Designing a minibinder against a DUF5655 domain

An exposed row of leucines poses a familiar chemical problem: it offers plenty of nonpolar surface to bury, but few groups that hold a partner in one orientation. The site considered here, on a DUF5655 domain-containing protein from Alphaproteobacteria, is a largely hydrophobic helix face with an adjoining loop, bordered by charged side chains. The binder is a 71-residue miniprotein. Every structure and binding outcome described here comes from computation, and nothing has been measured.

Target sequence: MADTAADEAPEAGAVAAYKRNFKETLKSRHSEIRLHLAHAIGKNRSFVSQISNPAYPVPIPVQHPNTIFHVTHFPPQAKAAFLRAYARAHPRRVGRLSEGSHERTLTLHLPDLGSAKRNAELDTLLQEFTRRLIGIMREK

Starting binder: MSKKQRERAAELVGELIISLALLYAEAGVKVDKITINVLGFPVVILDKGMSREELERHAKSQEERFEEYLQ

Modelled complex:
Amino acid sequence: MADTAADEAPEAGAVAAYKRNFKETLKSRHSEIRLHLAHAIGKNRSFVSQISNPAYPVPIPVQHPNTIFHVTHFPPQAKAAFLRAYARAHPRRVGRLSEGSHERTLTLHLPDLGSAKRNAELDTLLQEFTRRLIGIMREK
Amino acid sequence: MSKKQRERAAELVGELIISLALLYAEAGVKVDKITINVLGFPVVILDKGMSREELERHAKSQEERFEEYLQ
Repeated sequence: MADTAADEAPEAGAVAAYKRNFKETLKSRHSEIRLHLAHAIGKNRSFVSQISNPAYPVPIPVQHPNTIFHVTHFPPQAKAAFLRAYARAHPRRVGRLSEGSHERTLTLHLPDLGSAKRNAELDTLLQEFTRRLIGIMREK
Repeated sequence: MSKKQRERAAELVGELIISLALLYAEAGVKVDKITINVLGFPVVILDKGMSREELERHAKSQEERFEEYLQ
């Protein structure tokens, strides 16, 4: 009997996914970054080690991701990936995640329009609409 | 929002309605109704049975309602 999960067992859950992303970002920073981050979030280095370890099941509390992004200079692509996995792991926290920020993220389920070209056109149209609307709202 | 900002946002909504409706029509996607919540207002993008002329009038109506909502 073939076990469909044997070769391609899913990675650990969404918590591990966003922590792996965080850990990789930390590896690309100065050795002092963990101390600076601990200071900025008001915790110790052991706490930073726990929340950045994908094998440790402790989730990152909702008040910390924005500070993490700022202190570690999270690359935009890594930040987007982090937030997608965080939303999967903690759907009820998504609204509260923006409390330290004036921005929030929305994930959409869009219809398949039957081709990659048409799907990309839909994606682009919605992204451009959103960008332009936000720009109008932010005018002085 | 200023009056100018509200007008420009409403025009953007009208553009969205036309662009999405045409994209769905070209793709052959059959849907009864498409609604998108924009800033708390339920903008109706497409309703079944709309001709091209009805779509244009519909888009203008949605622009006016959205602009009024933003006041």

The binder lays its first helix along the target's helix. At one end, binder Gln5 and Arg8 meet target Ile136 and Glu139. In the middle, binder Leu12, Val13 and Leu16 gather around target Phe129, and at the far end binder Tyr24 reaches Pro111 in the target's loop. Each mutant is built on the running best, initially this starting design, and is compared with it.

The first mutant is L20E/A27I. Binder Leu20 rests on target Leu125 and Leu126, while Ala27 touches target Leu113. Against the target, this form is predicted to perform far worse than the running best, and it is set aside. No reliable bound arrangement emerges, so there are no new contacts to read. Burying a carboxylate among leucines is probably costly, but isoleucine might also crowd the space that alanine fills, and the effects cannot be separated.

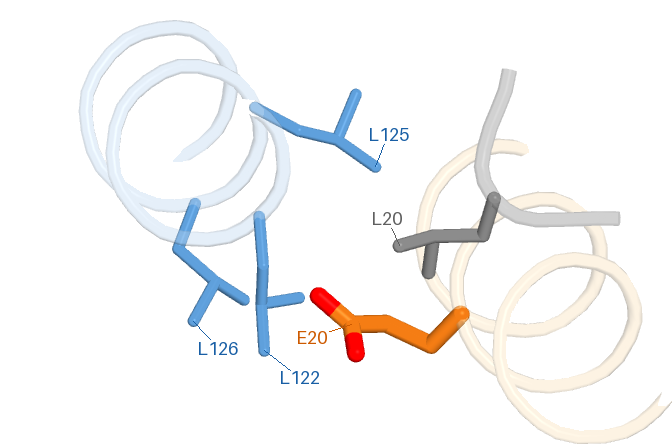
L20E near target Leu122, Leu125 and Leu126, with the old side chain in gray, the new one in orange and target residues in blue, as in every close-up. Each close-up shows one of several predicted models, with close polar atoms joined by dashes; only those that persist from model to model count as bonds in the text.

L12Y changes a binder leucine nestled among target Phe129, Arg132, Leu133 and Ile136. In the modelling, it appears to compromise binding severely, and the complex cannot be placed with confidence. A long, rigid ring with a polar tip may simply not fit this enclosed spot.

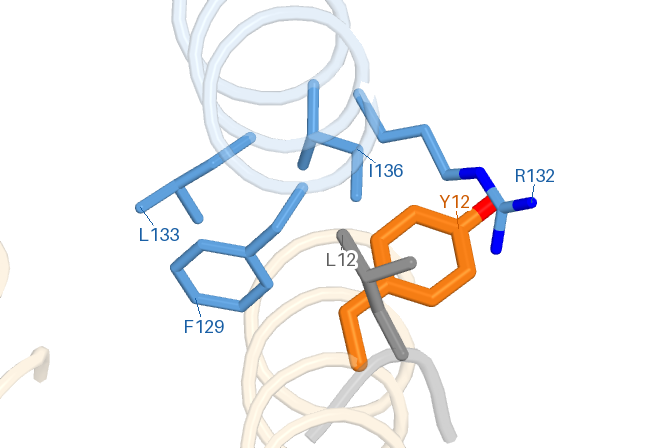
L12Y among target Phe129, Arg132, Leu133 and Ile136.

L12M replaces the same leucine, in the same surroundings. Carrying it, the binder is expected to interact far more weakly than the running best, again without a dependable pose. Methionine is nonpolar and close to leucine in volume, so hydrophobicity alone seems insufficient. The position may need a compact, branched shape, and Leu12 stays.

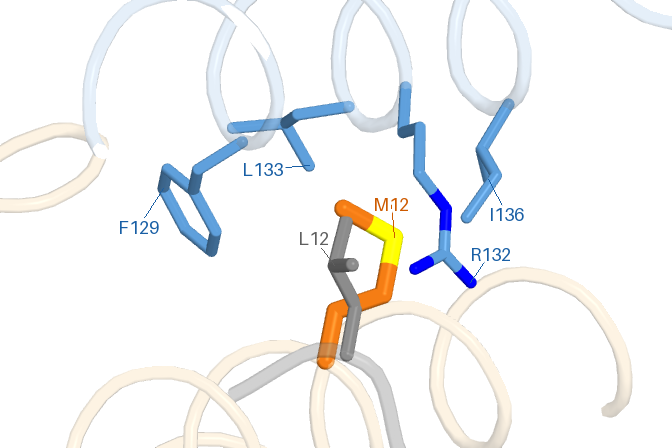
L12M with target Phe129, Arg132, Leu133 and Ile136.

L23F alters the binder leucine that lies against target Leu113, Glu121 and Leu122. This form is predicted to perform worse than the running best and is dropped. Its placement is uncertain, but a plausible reading is that a flat, stiff ring cannot settle where an aliphatic chain does.

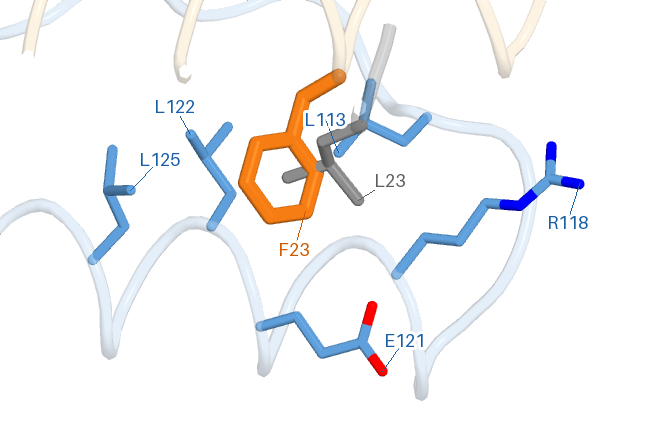
L23F beside target Leu113, Arg118, Glu121, Leu122 and Leu125.

L16S substitutes another binder leucine, one that touches target Phe129. By the calculation, it appears to compromise binding, and no trustworthy complex results. Serine is short, polar and less favorable in a helix, so it probably leaves a gap in the nonpolar face. Leu16 is retained.

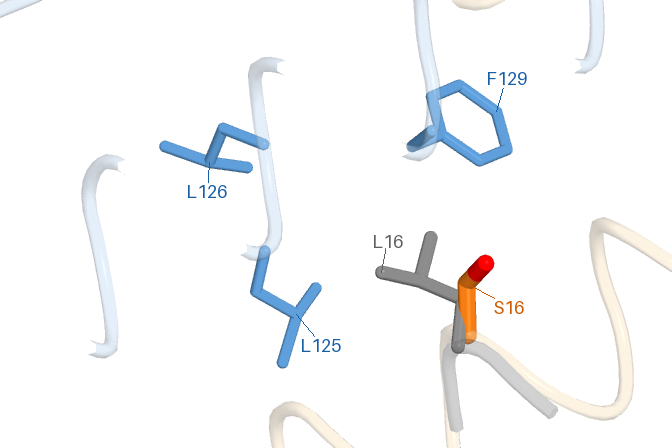
L16S near target Leu125, Leu126 and Phe129.

V13Y changes the binder valine that also meets target Phe129. With it, the modelled interaction is weaker than that of the running best, and the binding mode is unresolved. Pairing aromatic rings can be favorable, but it takes room that this position may lack. The valine remains.

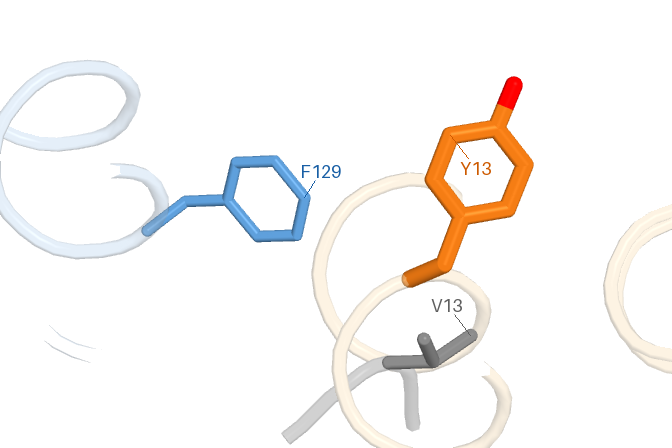
V13Y next to target Phe129.

L20W returns to the binder leucine over target Leu125 and Leu126. This form is predicted to perform better, and it becomes the running best. Trp20 contacts target Leu122 and Leu126, while binder Leu16 picks up Leu125 and binder Leu23 loses Leu113. The indole probably covers this broad leucine patch more fully, which suggests that position 20 has space to spare.

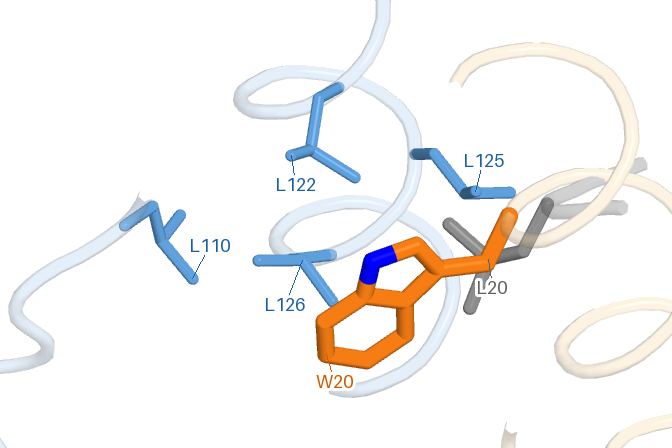
L20W with target Leu110, Leu122, Leu125 and Leu126.

R8Y/E15F replaces two charged binder residues. Arg8 forms a salt bridge with target Glu139 and leans on Ile136, and Glu15 pairs with target Arg132. In the prediction, the combination appears to compromise binding badly, and it is discarded. Tyr8 still touches Ile136 and Phe15 finds target Leu125, but both salt bridges are gone. Binder Gln5 trades its hydrogen bonds to the backbone of Ile136 and Glu139 for a different bond to Glu139, and binder Leu12 loses Leu133. The rings seem a poor exchange for this polar network, though neither can be blamed individually.

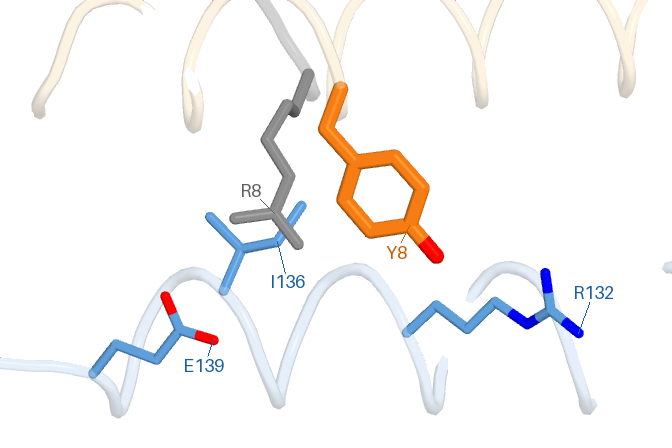
R8Y near target Arg132, Ile136 and Glu139.

In L23M/V38I, the outgoing residues are binder Leu23, now against target Glu121 and Leu122, and Val38, which reaches target Phe129 from a strand. Carrying both substitutions, the binder is expected to interact more strongly, and this mutant becomes the running best. Met23 adds target Leu125 to the leucine's contacts, and Ile38 stays on Phe129. Binder Trp20 gains Leu110, Tyr24 hydrogen-bonds to the backbone of Pro111, and Ala27 reaches Arg118, although Leu12 loses Ile136. Methionine may adapt where phenylalanine could not, and isoleucine adds a little bulk while still suiting a strand. The credit belongs to the pair.

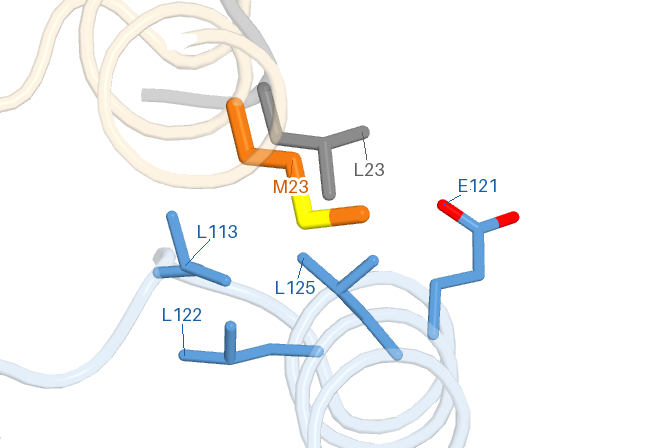
L23M with target Leu113, Glu121, Leu122 and Leu125, the old binder laid onto the new pose.

L12I/R65N changes binder Leu12, now touching target Phe129, Arg132 and Leu133, and Arg65, which sits on the second helix without lasting target contact. This form is predicted to perform on a par with the running best and is not adopted. Ile12 keeps the leucine's partners and regains Ile136, Asn65 stays clear of the target, and a contact between binder Pro42 and target His36 disappears. Tolerance of isoleucine, unlike tyrosine or methionine, fits the idea that position 12 wants a branched aliphatic side chain.

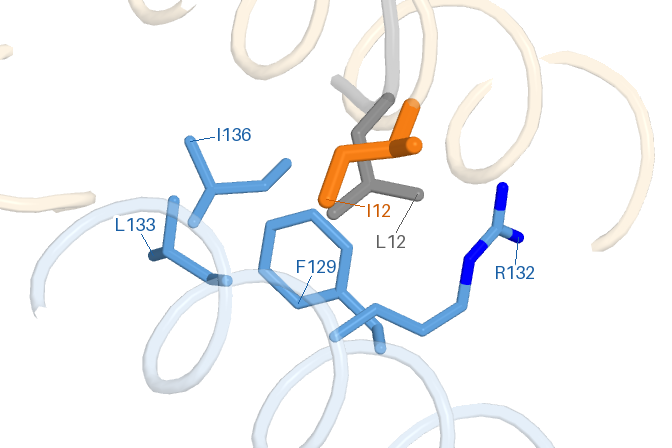
L12I among target Phe129, Arg132, Leu133 and Ile136.

E15D shortens the binder glutamate that pairs with target Arg132. As modelled, it appears to be neutral, so the running best stands. Asp15 makes no persistent target contact, the pose shifts, and binder Pro42 again leaves His36. This salt bridge therefore seems dispensable, perhaps because water competes well for exposed charges.

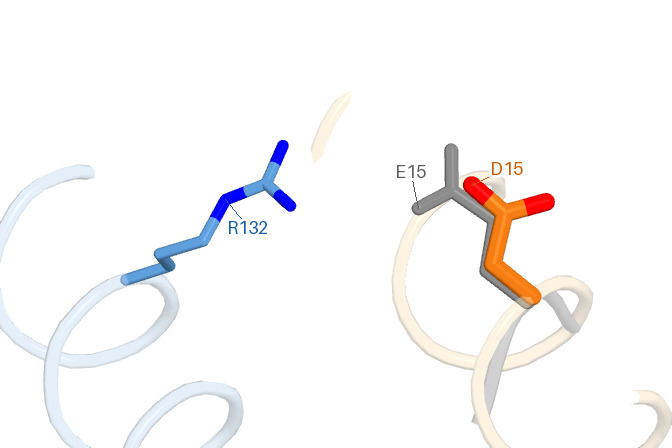
E15D beside target Arg132.

W20M/E26D replaces binder Trp20, which covers target Leu110, Leu122 and Leu126, and Glu26, which only grazes target Arg118. With this pair, the predicted interaction is stronger, and the mutant becomes the running best. Met20 keeps only Leu122, and the Pro42 contact with His36 is lost, but Asp26 forms a salt bridge with Arg118. The shorter acid may hold its charge in a better place, and flexible methionine may let the helix settle. Neither is tested alone, so methionine is not shown to beat tryptophan.

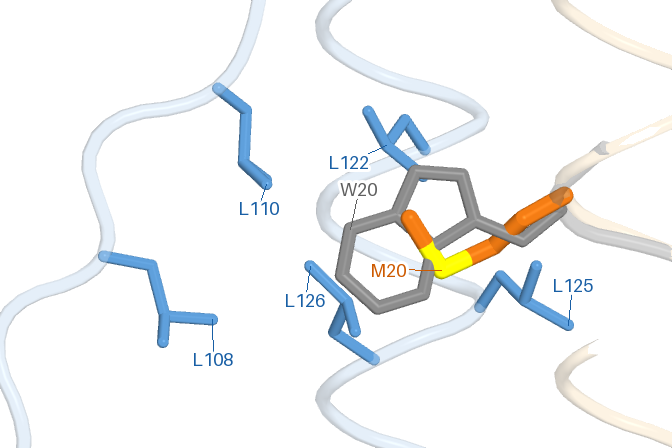
W20M with target Leu108, Leu110, Leu122, Leu125 and Leu126.

Q71N changes the binder's C-terminal residue, which has no stable contact with the target. This form is predicted to perform about as well as the running best and is not kept. Asn71 also stays off the target, so little change is expected from exchanging one amide for another.

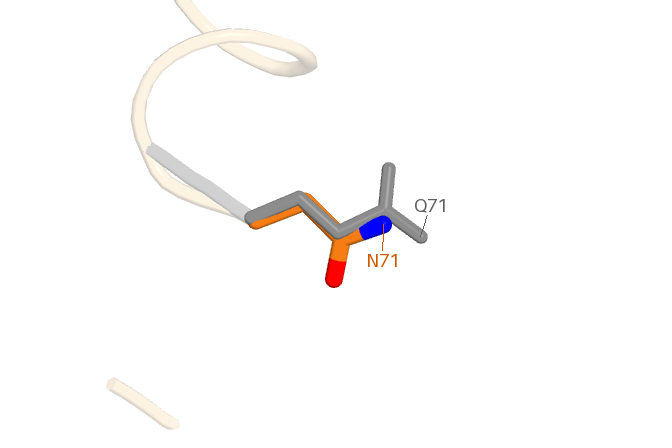
Q71N, with no target residue close enough to be drawn.

V13W revisits the binder valine against target Phe129. In the calculation, it appears to compromise binding severely and is rejected. Trp13 still touches Phe129, and binder Met1 and Leu16 gain target Met137 and Leu126 respectively, but binder Ile36 loses target Leu108. As with tyrosine, bulk here probably disturbs the surrounding fit, whatever contacts it adds.

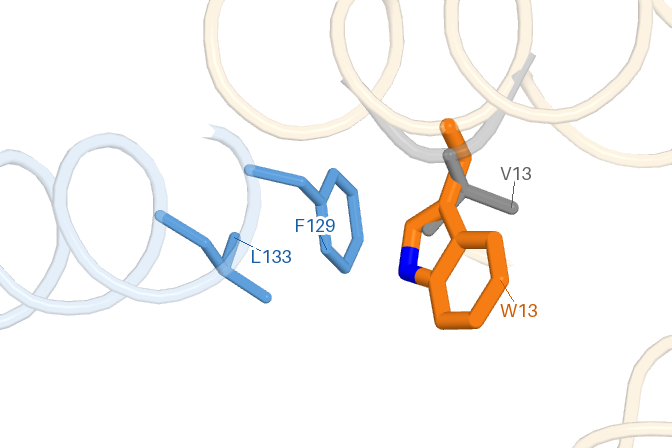
V13W near target Phe129 and Leu133.

M23F/Y24F alters neighboring binder residues. Met23 lies on target Leu122 and Leu125, while Tyr24 contacts target Pro111, Leu113 and Leu122 and hydrogen-bonds to the Pro111 backbone. Carrying both substitutions, the binder is expected to interact far more weakly, and neither is kept. Phe23 touches Glu121 and Leu125 but not Leu122. Phe24 preserves the nonpolar contacts but, lacking a hydroxyl, loses the hydrogen bond. The salt bridge from binder Asp26 to Arg118 also goes, as does binder Val31's contact with Pro111. Since phenylalanine at 23 was already unfavorable alone, the missing hydroxyl may be only part of the cause.

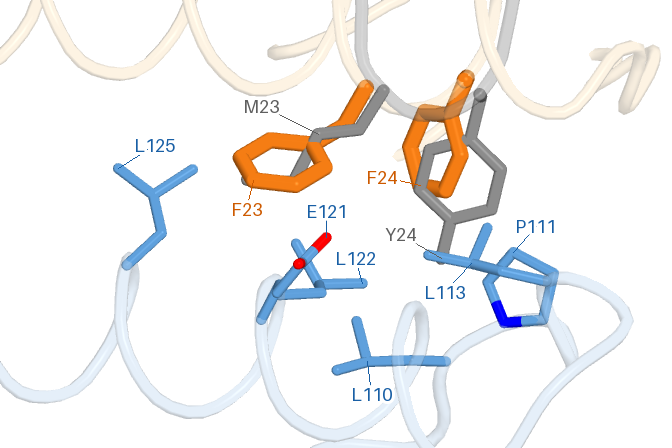
Y24F and M23F with target Leu110, Pro111, Leu113, Glu121, Leu122 and Leu125.

E15K/M20Y replaces binder Glu15, the partner of target Arg132, and Met20, which rests on target Leu122. This form is predicted to perform far worse than the running best and is set aside. Lys15 finds no steady partner, and Tyr20 still touches Leu122. These contacts do not explain so large a drop, since aspartate gave up the same salt bridge harmlessly and tryptophan fitted at 20. Repulsion between lysine and Arg132, or a hydroxyl buried among leucines, could be responsible.

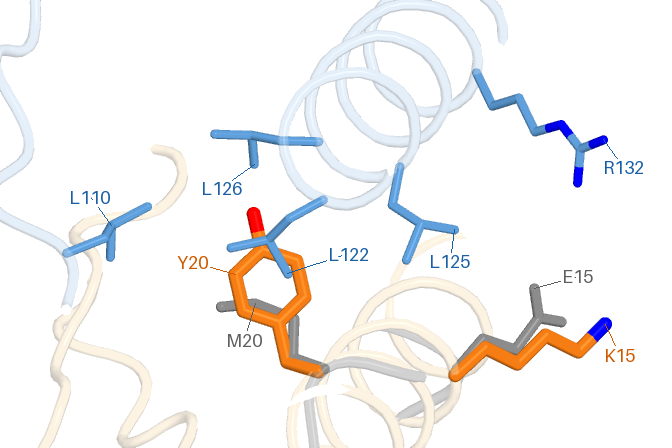
M20Y and E15K with target Leu110, Leu122, Leu125, Leu126 and Arg132.

Y24L/A27E changes binder Tyr24, with its hydrogen bond to target Pro111 and its nonpolar contacts around that loop, and Ala27, which touches target Leu113 and Arg118. In the prediction, the pair appears to compromise binding severely and is dropped. No credible pose is obtained. Leucine cannot supply tyrosine's reach or hydroxyl, and glutamate may be too large and polar beside Leu113, even with an arginine nearby. Either could account for the loss.

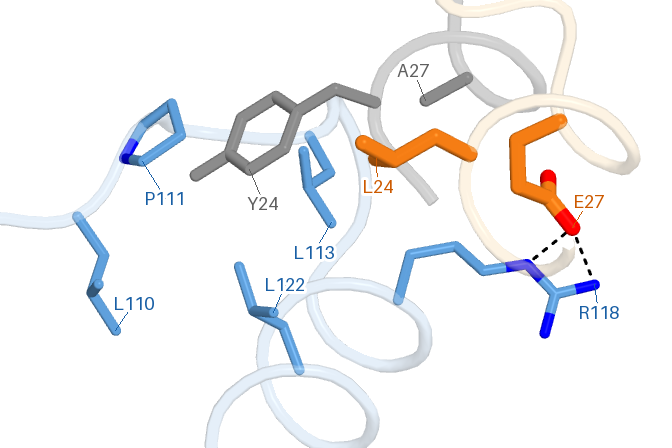
Y24L and A27E near target Leu110, Pro111, Leu113, Arg118 and Leu122.

V13L/I36F enlarges binder Val13, against target Phe129, and the strand residue Ile36, against target Leu108. With these substitutions, the modelled interaction is weaker than that of the running best, which stands. Phe36 spreads over target Leu108, Leu110 and Leu126, and binder Ile34 gains Leu110, but Leu13 only brushes Phe129. The result fits the earlier signs that position 13 resists enlargement, although Phe36 may contribute too.

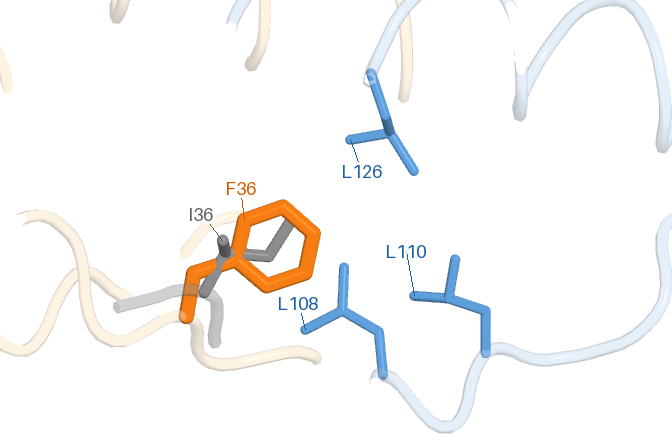
I36F with target Leu108, Leu110 and Leu126, the old binder laid onto the new pose.

The best design overall is the one reached with W20M/E26D. Relative to the start it carries L20M/L23M/E26D/V38I, its predicted binding is far better, and its interface is modelled with confidence.

Final binder: MSKKQRERAAELVGELIISMALMYADAGVKVDKITINILGFPVVILDKGMSREELERHAKSQEERFEEYLQ

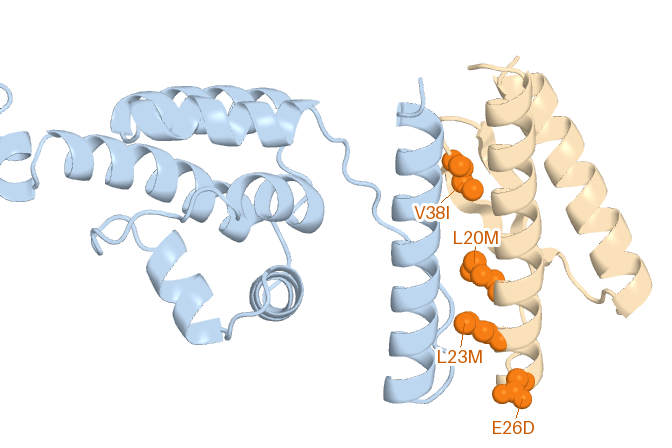
The whole final complex, with the target in pale blue, the binder in pale orange and the side chains that differ from the start as orange spheres.

For this target, the predictions favor a closely fitted nonpolar stripe with polar anchors at its ends. Around target Phe129, they favor leucine or isoleucine at binder position 12, a small valine at 13 and leucine at 16, backed by isoleucine or valine at 38. Over the target's leucines, position 20 accepts tryptophan or methionine, and methionine suits 23. At the loop end, the favored design keeps Tyr24 bonded to the Pro111 backbone, a small Ala27, and Asp26 paired with Arg118. At the other end, it keeps Gln5 and Arg8 against target Ile136 and Glu139. The evidence for these anchors, and for the methionines and Ile38, comes from combined substitutions or contacts alone, so their individual worth is uncertain. The salt bridge from position 15 appears optional.

The predictions disfavor tyrosine or methionine at 12, larger residues at 13, serine at 16 and phenylalanine at 23. More tentatively, they argue against glutamate or tyrosine at 20, lysine at 15, and trading the polar anchors for purely hydrophobic contact. Throughout, a side chain's shape and polarity appear to matter more than how much of the target it touches.